A proline on a loop of the target, next to a leucine and with charged side chains all around, marks the site this 87-residue minibinder is modelled against. The target is a dinitrogenase iron-molybdenum cofactor biosynthesis domain-containing protein from Bacteroidota.

Target sequence: MKRAISALNCQIDEIIAPLFYKCRMFCIHDSELGRANYYENPYFKKSEGYEEDLVDWIVTHGVEEAYSMRFRPKVRALLEAANIKVVELPDQDRSVEEVIESFES

Starting binder: MDEKEFIKILRRFMELMEEDPSDKEIVDKFDGSVVDSMLEILKERYEAIGSLSREERRRLRRQLGEIKYFLQFLEELRELRRRREKQ

Structure prediction before any mutation:
């Protein structure tokens, strides 16, 4: 199962990025391989017309679940229409590593 | 600047980002000198936190990450503003 986490940078011990669409990077964790790969968000600099393209890009990576603190309503709707589970994490201190660790429990 | 005032600045920035302002709205709202001042304030706080004990840095991990997020956005905004001023 592949899960996308909004990220600030490539450091696993960094806090997650607060907004799924407005994050510089995504961490995509593959639970079958037990590893995470980081990707630059190609839509980080876009102010409009990005939501469908962003979700299509996420789908292309084989993502089944999306993790962040907040999702724009249209992005959430598009993810759900693509059968991607949207997981809104509480507004609290939490690193990418801590999110990944929660997948195993 | 004291910690409470700084935290209010970070909260206000996060609230603005949640409203998803357009690039034009952001550029119109923030004078270039305001952006430069904010970058200076954020970098100074980042360095001050870096000089603290490991325990204190762990306690301030969220603030540190939010500073990094804000810096990433302001760098992008400053570049956008430079591009528009070439007009």

All structures and effects on binding here come from computation, not measurement. At the outset, the binder's Met14 and Tyr69 lie against that proline, Pro18, and its Met17 against Leu19. Each variant is compared with the parent sequence, the best design up to that point.

R61W and R62F replace two fourth-helix arginines. Arg61 touches the target's Ile15 and pairs with Asp93 and Glu98, while Arg62 pairs with Asp91. The variant's predicted affinity is lower than the parent's. It has no reliable docked position, plausibly because aromatic rings cannot replace salt bridges to this acidic patch.

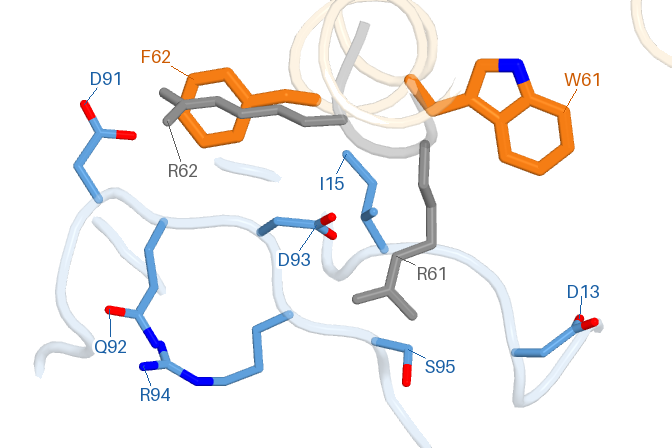
R61W and R62F overlaid on the parent's pose near Ile15, Asp91 and Asp93, with old side chains gray, new ones orange and target residues blue. Dashes in these pictures mark polar contacts in a single prediction; the discussion ignores those that don't recur across predictions.

E18M removes a first-helix salt bridge to the target's Arg70, and E76V changes a fourth-helix residue lying against its Lys45. After these edits, the binder is predicted to hold on more tightly. Met18 still meets Arg70, and Val76 adds the target's Phe44, so nonpolar packing may suit these spots better than charge. Both edits are carried forward.

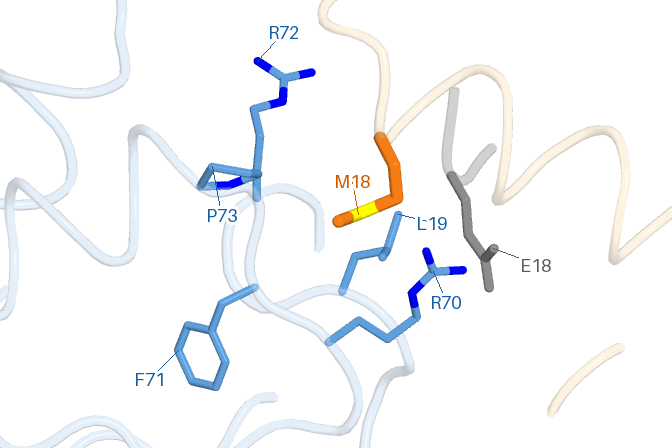
E18M beside the target's Leu19, Arg70, Phe71 and Arg72.

K24N changes a second-helix lysine with no lasting target contact. The modelled interface becomes neither stronger nor weaker. The asparagine makes no steady contact either, and the parent stays.

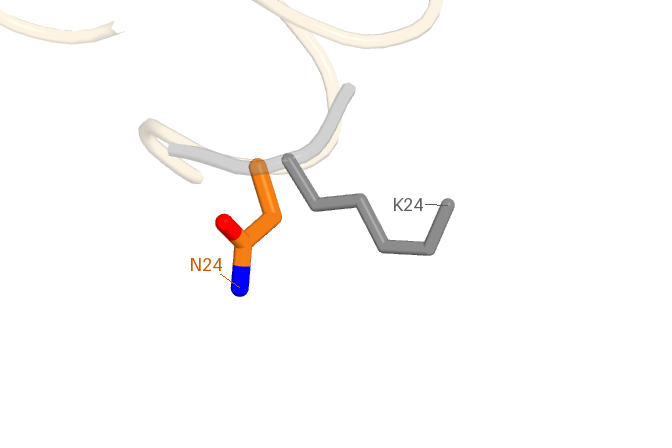
K24N, with no target residue near enough to draw.

R62E comes with E79N. Arg62 now touches the target's Gln92 and Asp93, while Glu79 lies off the interface. Introduced into the binder, the pair severely compromises predicted affinity. No dependable pose emerges, and I suspect repulsion between the new glutamate and the target's aspartates.

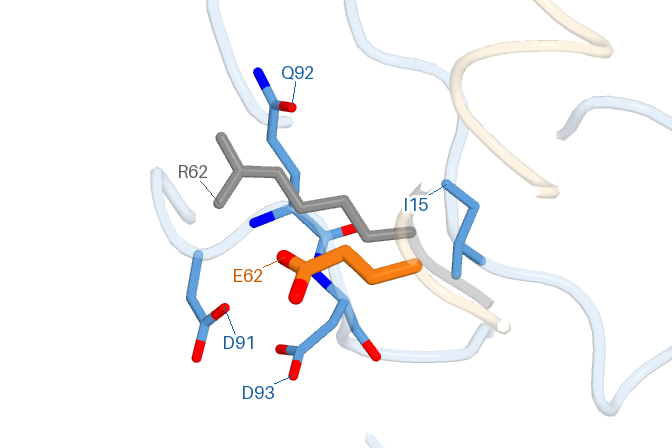
R62E overlaid on the parent's pose near the target's Asp91, Gln92 and Asp93.

M17D replaces the first-helix methionine on the target's Leu19, and R62H the arginine on its Gln92 and Asp93. This variant's computed affinity is lower. Asp17 only grazes the target's Tyr21 and Arg72, and His62 retains just Asp93. Losing the nonpolar cover over Leu19 is a likely cost.

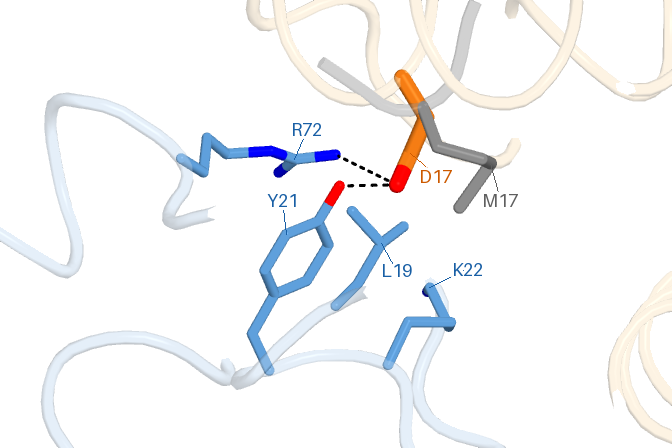
M17D near the target's Leu19, Tyr21, Lys22 and Arg72.

D20G removes a loop aspartate that pairs with the target's Arg72 but sits near its Glu51, and L71I alters a residue with no steady contact. With both, the binder is expected to grip more tightly. Gly20 hardly reaches Arg72, but the binder's Asp23 gains a backbone hydrogen bond with the target's Ser47. Less repulsion or a freer loop could explain it, though Ile71, still off the interface, may contribute. Both join the parent sequence.

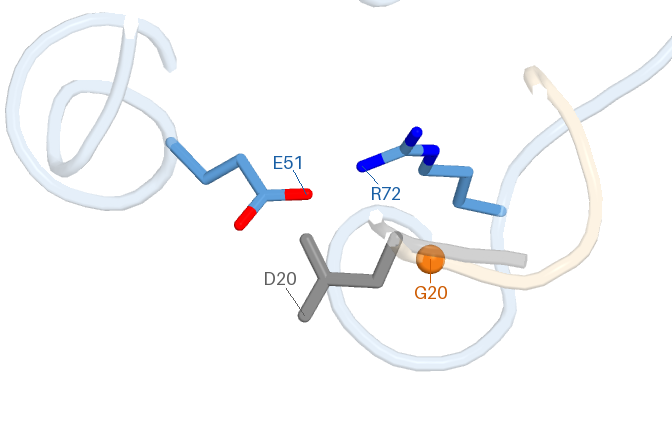
D20G with the target's Glu51 and Arg72.

P21K changes the next loop residue, whose backbone hydrogen-bonds to the target's Arg72. Under this edit, the predicted interface becomes much stronger. Lysine makes the same bond and nothing more, so the contacts do not explain the gain; perhaps the loop settles better without proline's ring. This becomes the parent.

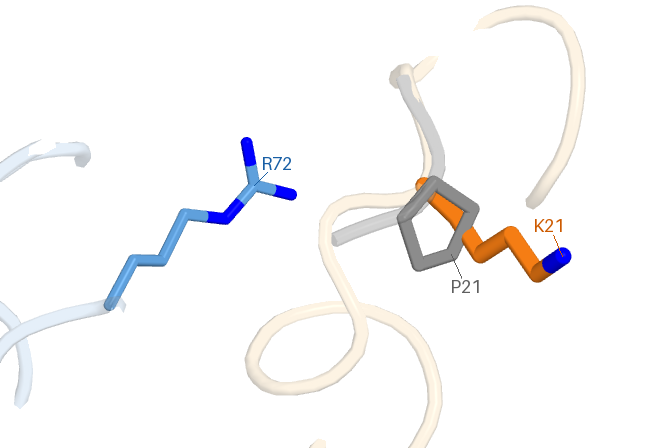
P21K beside the target's Arg72.

S22K changes a loop serine resting on the target's Glu48, and K68N a fourth-helix lysine paired with its Glu14. Together they badly compromise computed affinity. The binder's new lysine pairs with Glu48, but Asn68 barely reaches Glu14, and Met14 and Met17 lose packing. The new salt bridge apparently cannot offset these losses.

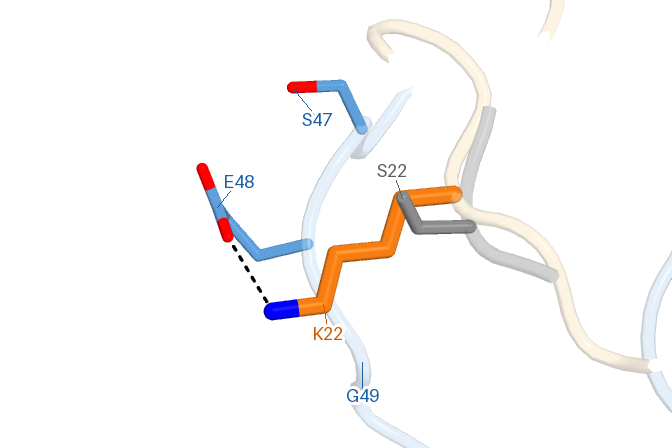
S22K near the target's Ser47, Glu48 and Gly49.

Y69V replaces the tyrosine that lies across the target's Leu8, Ala17, Pro18, Leu19 and Lys22 and hydrogen-bonds to the Lys22 backbone. Predicted affinity is far below the parent's. No convincing pose remains, presumably because valine is too short to cover this nonpolar patch.

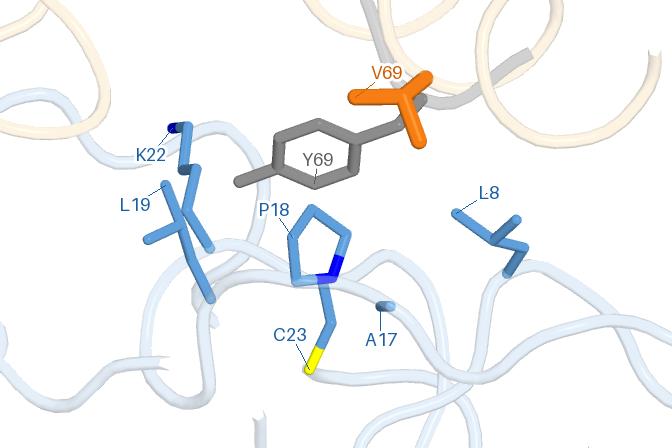
Y69V among the target's Leu8, Ala17, Pro18, Leu19 and Lys22.

G20N fills out the glycine that skims the target's Arg72, and K68R changes the partner of its Glu14. After these edits, the modelled binder holds on more loosely. Asn20 adds little contact and Arg68 keeps the salt bridge, but the binder's Arg61 loses its pairing with Asp93. A small shift in seating may be responsible.

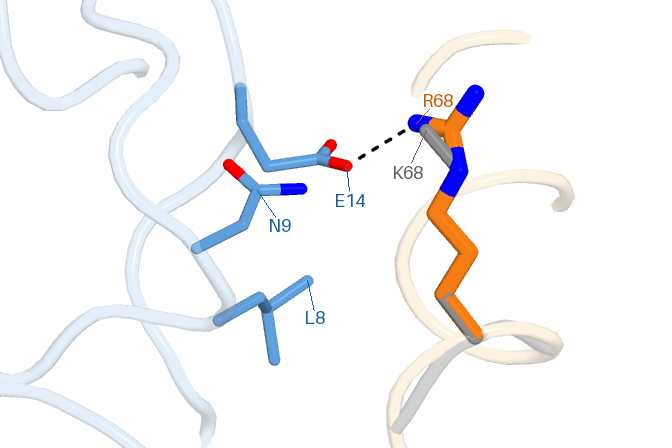
K68R near the target's Leu8, Asn9 and Glu14.

K68Y again replaces Glu14's partner, while F73M changes a fourth-helix ring resting on the target's Lys22. The interface is predicted to weaken. Tyr68 packs against the target's Leu8 and Asn9, and Met73 adds its Phe44, but the salt bridges to Glu14 and from Arg61 to Asp93 disappear. The added packing seems a poor exchange.

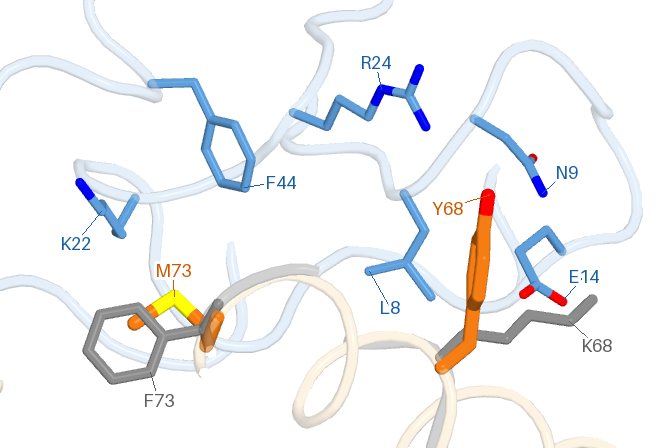
K68Y and F73M with the target's Leu8, Asn9, Glu14, Lys22 and Phe44.

Y69F removes only the hydroxyl from the ring that covers the target's Pro18 and bonds to its Lys22 backbone. Predicted affinity is essentially conserved, and the parent stays. Phenylalanine loses the bond but still covers Leu8, Pro18 and Leu19. Set beside valine, this suggests the ring is what counts.

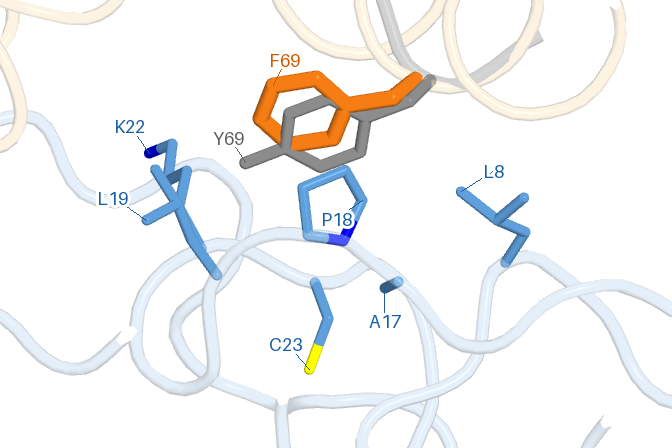
Y69F among the target's Leu8, Pro18, Leu19 and Lys22.

M18K replaces a methionine now nestled against the target's Leu19, Arg70, Phe71 and Arg72. Q72N shortens a binder glutamine that bonds to the Leu8 backbone and touches Arg24 and Phe44. The variant's computed affinity is much lower, with no trustworthy pose. A lysine between two arginines should be unwelcome, and asparagine may not reach Leu8.

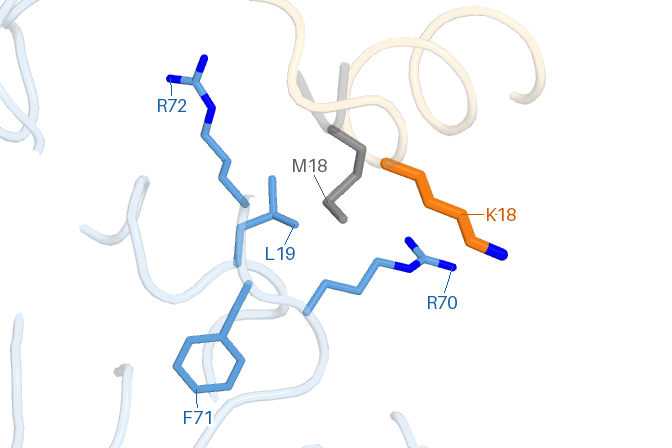
M18K beside the target's Leu19, Arg70, Phe71 and Arg72.

K21Q revisits the loop residue whose backbone bonds to the target's Arg72. The binder is predicted to hold about as tightly as the parent, which is retained. Glutamine keeps the bond, suggesting that the earlier gain came from removing proline rather than adding charge.

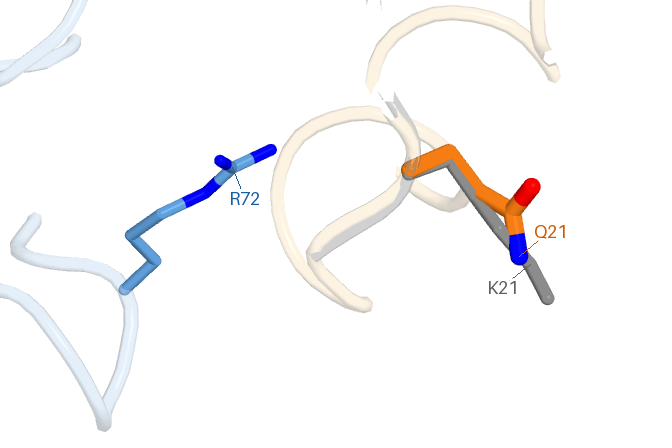
K21Q beside the target's Arg72.

M17R replaces the methionine on the target's Leu19, Tyr21 and Lys22, and G20L the glycine near its Arg72. The modelled interface becomes far weaker. Leu20 gains contacts with Tyr21 and Arg72, but Arg17 keeps only Leu19, from which the binder's Met14 and Met18 both withdraw. Charge or bulk here probably disrupts the methionine cluster.

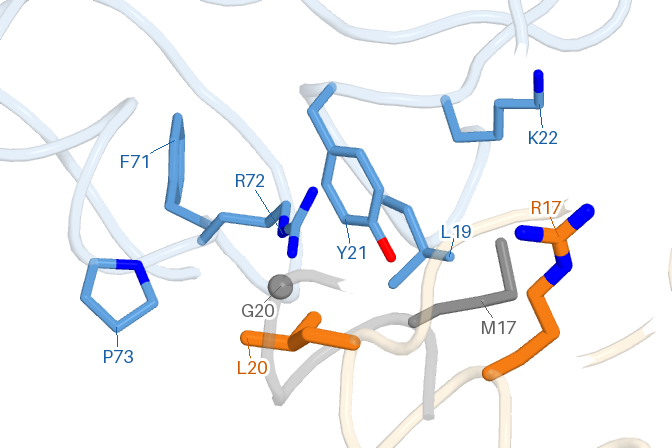
M17R and G20L near the target's Leu19, Tyr21, Lys22 and Arg72.

R61S removes the arginine paired with the target's Asp93 and Glu98, and Y69R the ring over its Pro18. Predicted affinity is heavily compromised, and the binder finds no reliable placement. Serine cannot span to the acids and arginine brings charge to a nonpolar patch, so either could be responsible.

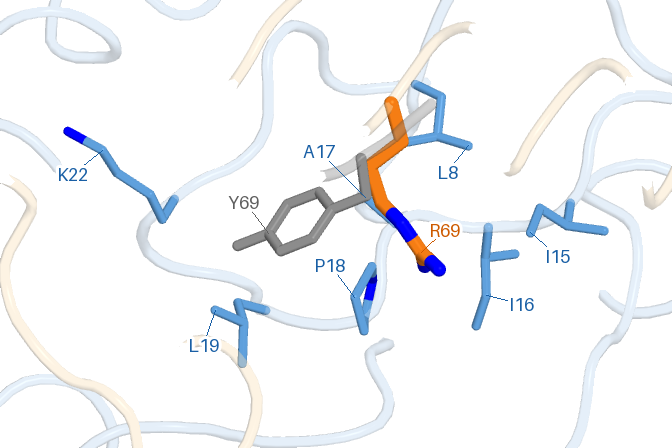
Y69R overlaid on the parent's pose near the target's Leu8, Pro18, Leu19 and Lys22.

D23T changes a second-helix aspartate that pairs with the target's Lys22 and bonds to its Ser47, while F73L changes the ring on that same lysine. Computed affinity falls far below the parent's. Thr23 keeps Ser47 but offers Lys22 only a hydrogen bond, and Leu73 moves to the target's Phe44. Loosening both holds on Lys22 may be the cost.

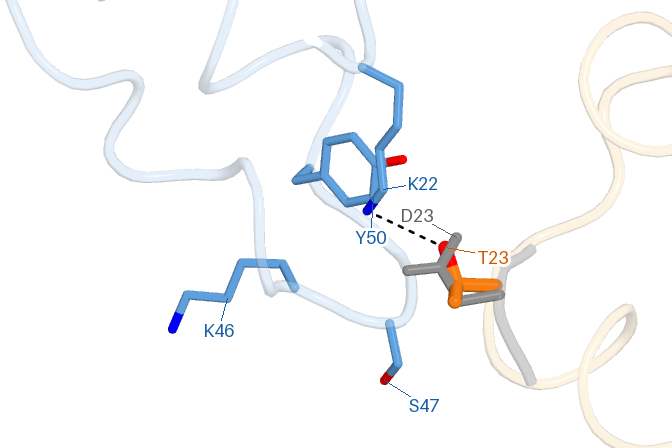
D23T near the target's Lys22, Lys46 and Ser47.

G65K adds a side chain where the fourth helix skims the target's Leu8, Glu14 and Ile15, and F73Y adds a hydroxyl to the ring on its Lys22. The binder is expected to hold on more loosely. Tyr73 keeps its contact, and Lys65 pairs with Asp93, but Arg61 loses that partner. The lysine may simply compete with the arginine.

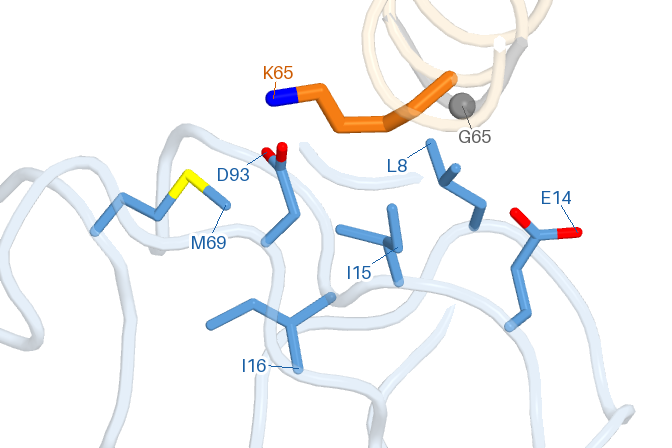
G65K among the target's Leu8, Glu14, Ile15 and Asp93.

R62Q replaces the arginine now paired with the target's Asp91, and F73L again changes the ring on its Lys22. The predicted interface is about as strong as before, and the parent stays. Gln62 touches only Asp93, while Leu73 remains on Lys22. The Asp91 salt bridge thus looks dispensable, and the earlier loss with F73L probably depended on D23T.

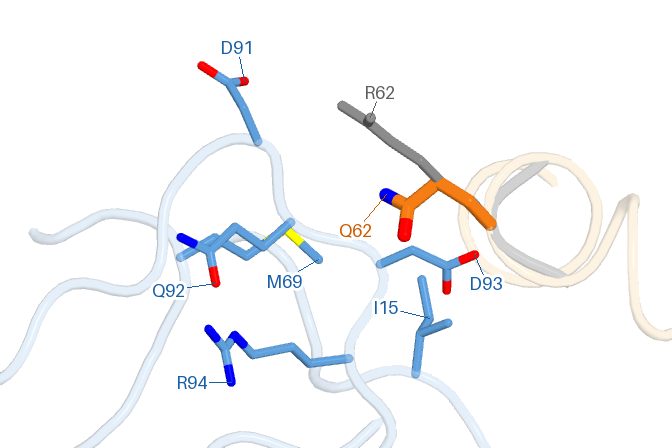
R62Q near the target's Asp91, Gln92 and Asp93.

The best design carries E18M, D20G, P21K, L71I and E76V. It is predicted to bind far better than the starting binder, with a confidently modelled interface.

Final binder: MDEKEFIKILRRFMELMMEGKSDKEIVDKFDGSVVDSMLEILKERYEAIGSLSREERRRLRRQLGEIKYFIQFLEVLRELRRRREKQ

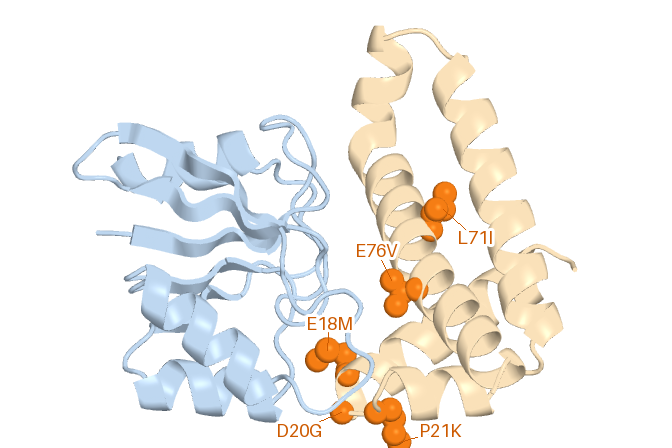
The final complex, with the target pale blue, the binder pale orange and side chains that differ from the start as orange spheres.

For this target, the predictions favor an aromatic ring at binder position 69, tyrosine or phenylalanine, over Leu8, Pro18 and Leu19. They also favor removing proline from position 21, where lysine and glutamine serve equally.

The remaining preferences rest on paired edits or contacts and are less certain. Methionines at binder positions 14, 17 and 18 gather around the target's Leu19, beside a small, flexible Gly20, while Gln72 and Val76 meet its Phe44. Around them, the models favor Arg61 facing the target's Asp93 and Glu98, Lys68 facing Glu14, and Asp23 facing Lys22. Position 62 appears to accept glutamine and position 73 leucine. They disfavor a small side chain at 69, charge at 17 or 18, an acid at 62, and added bulk at 20 or 65, even when it brings new contacts.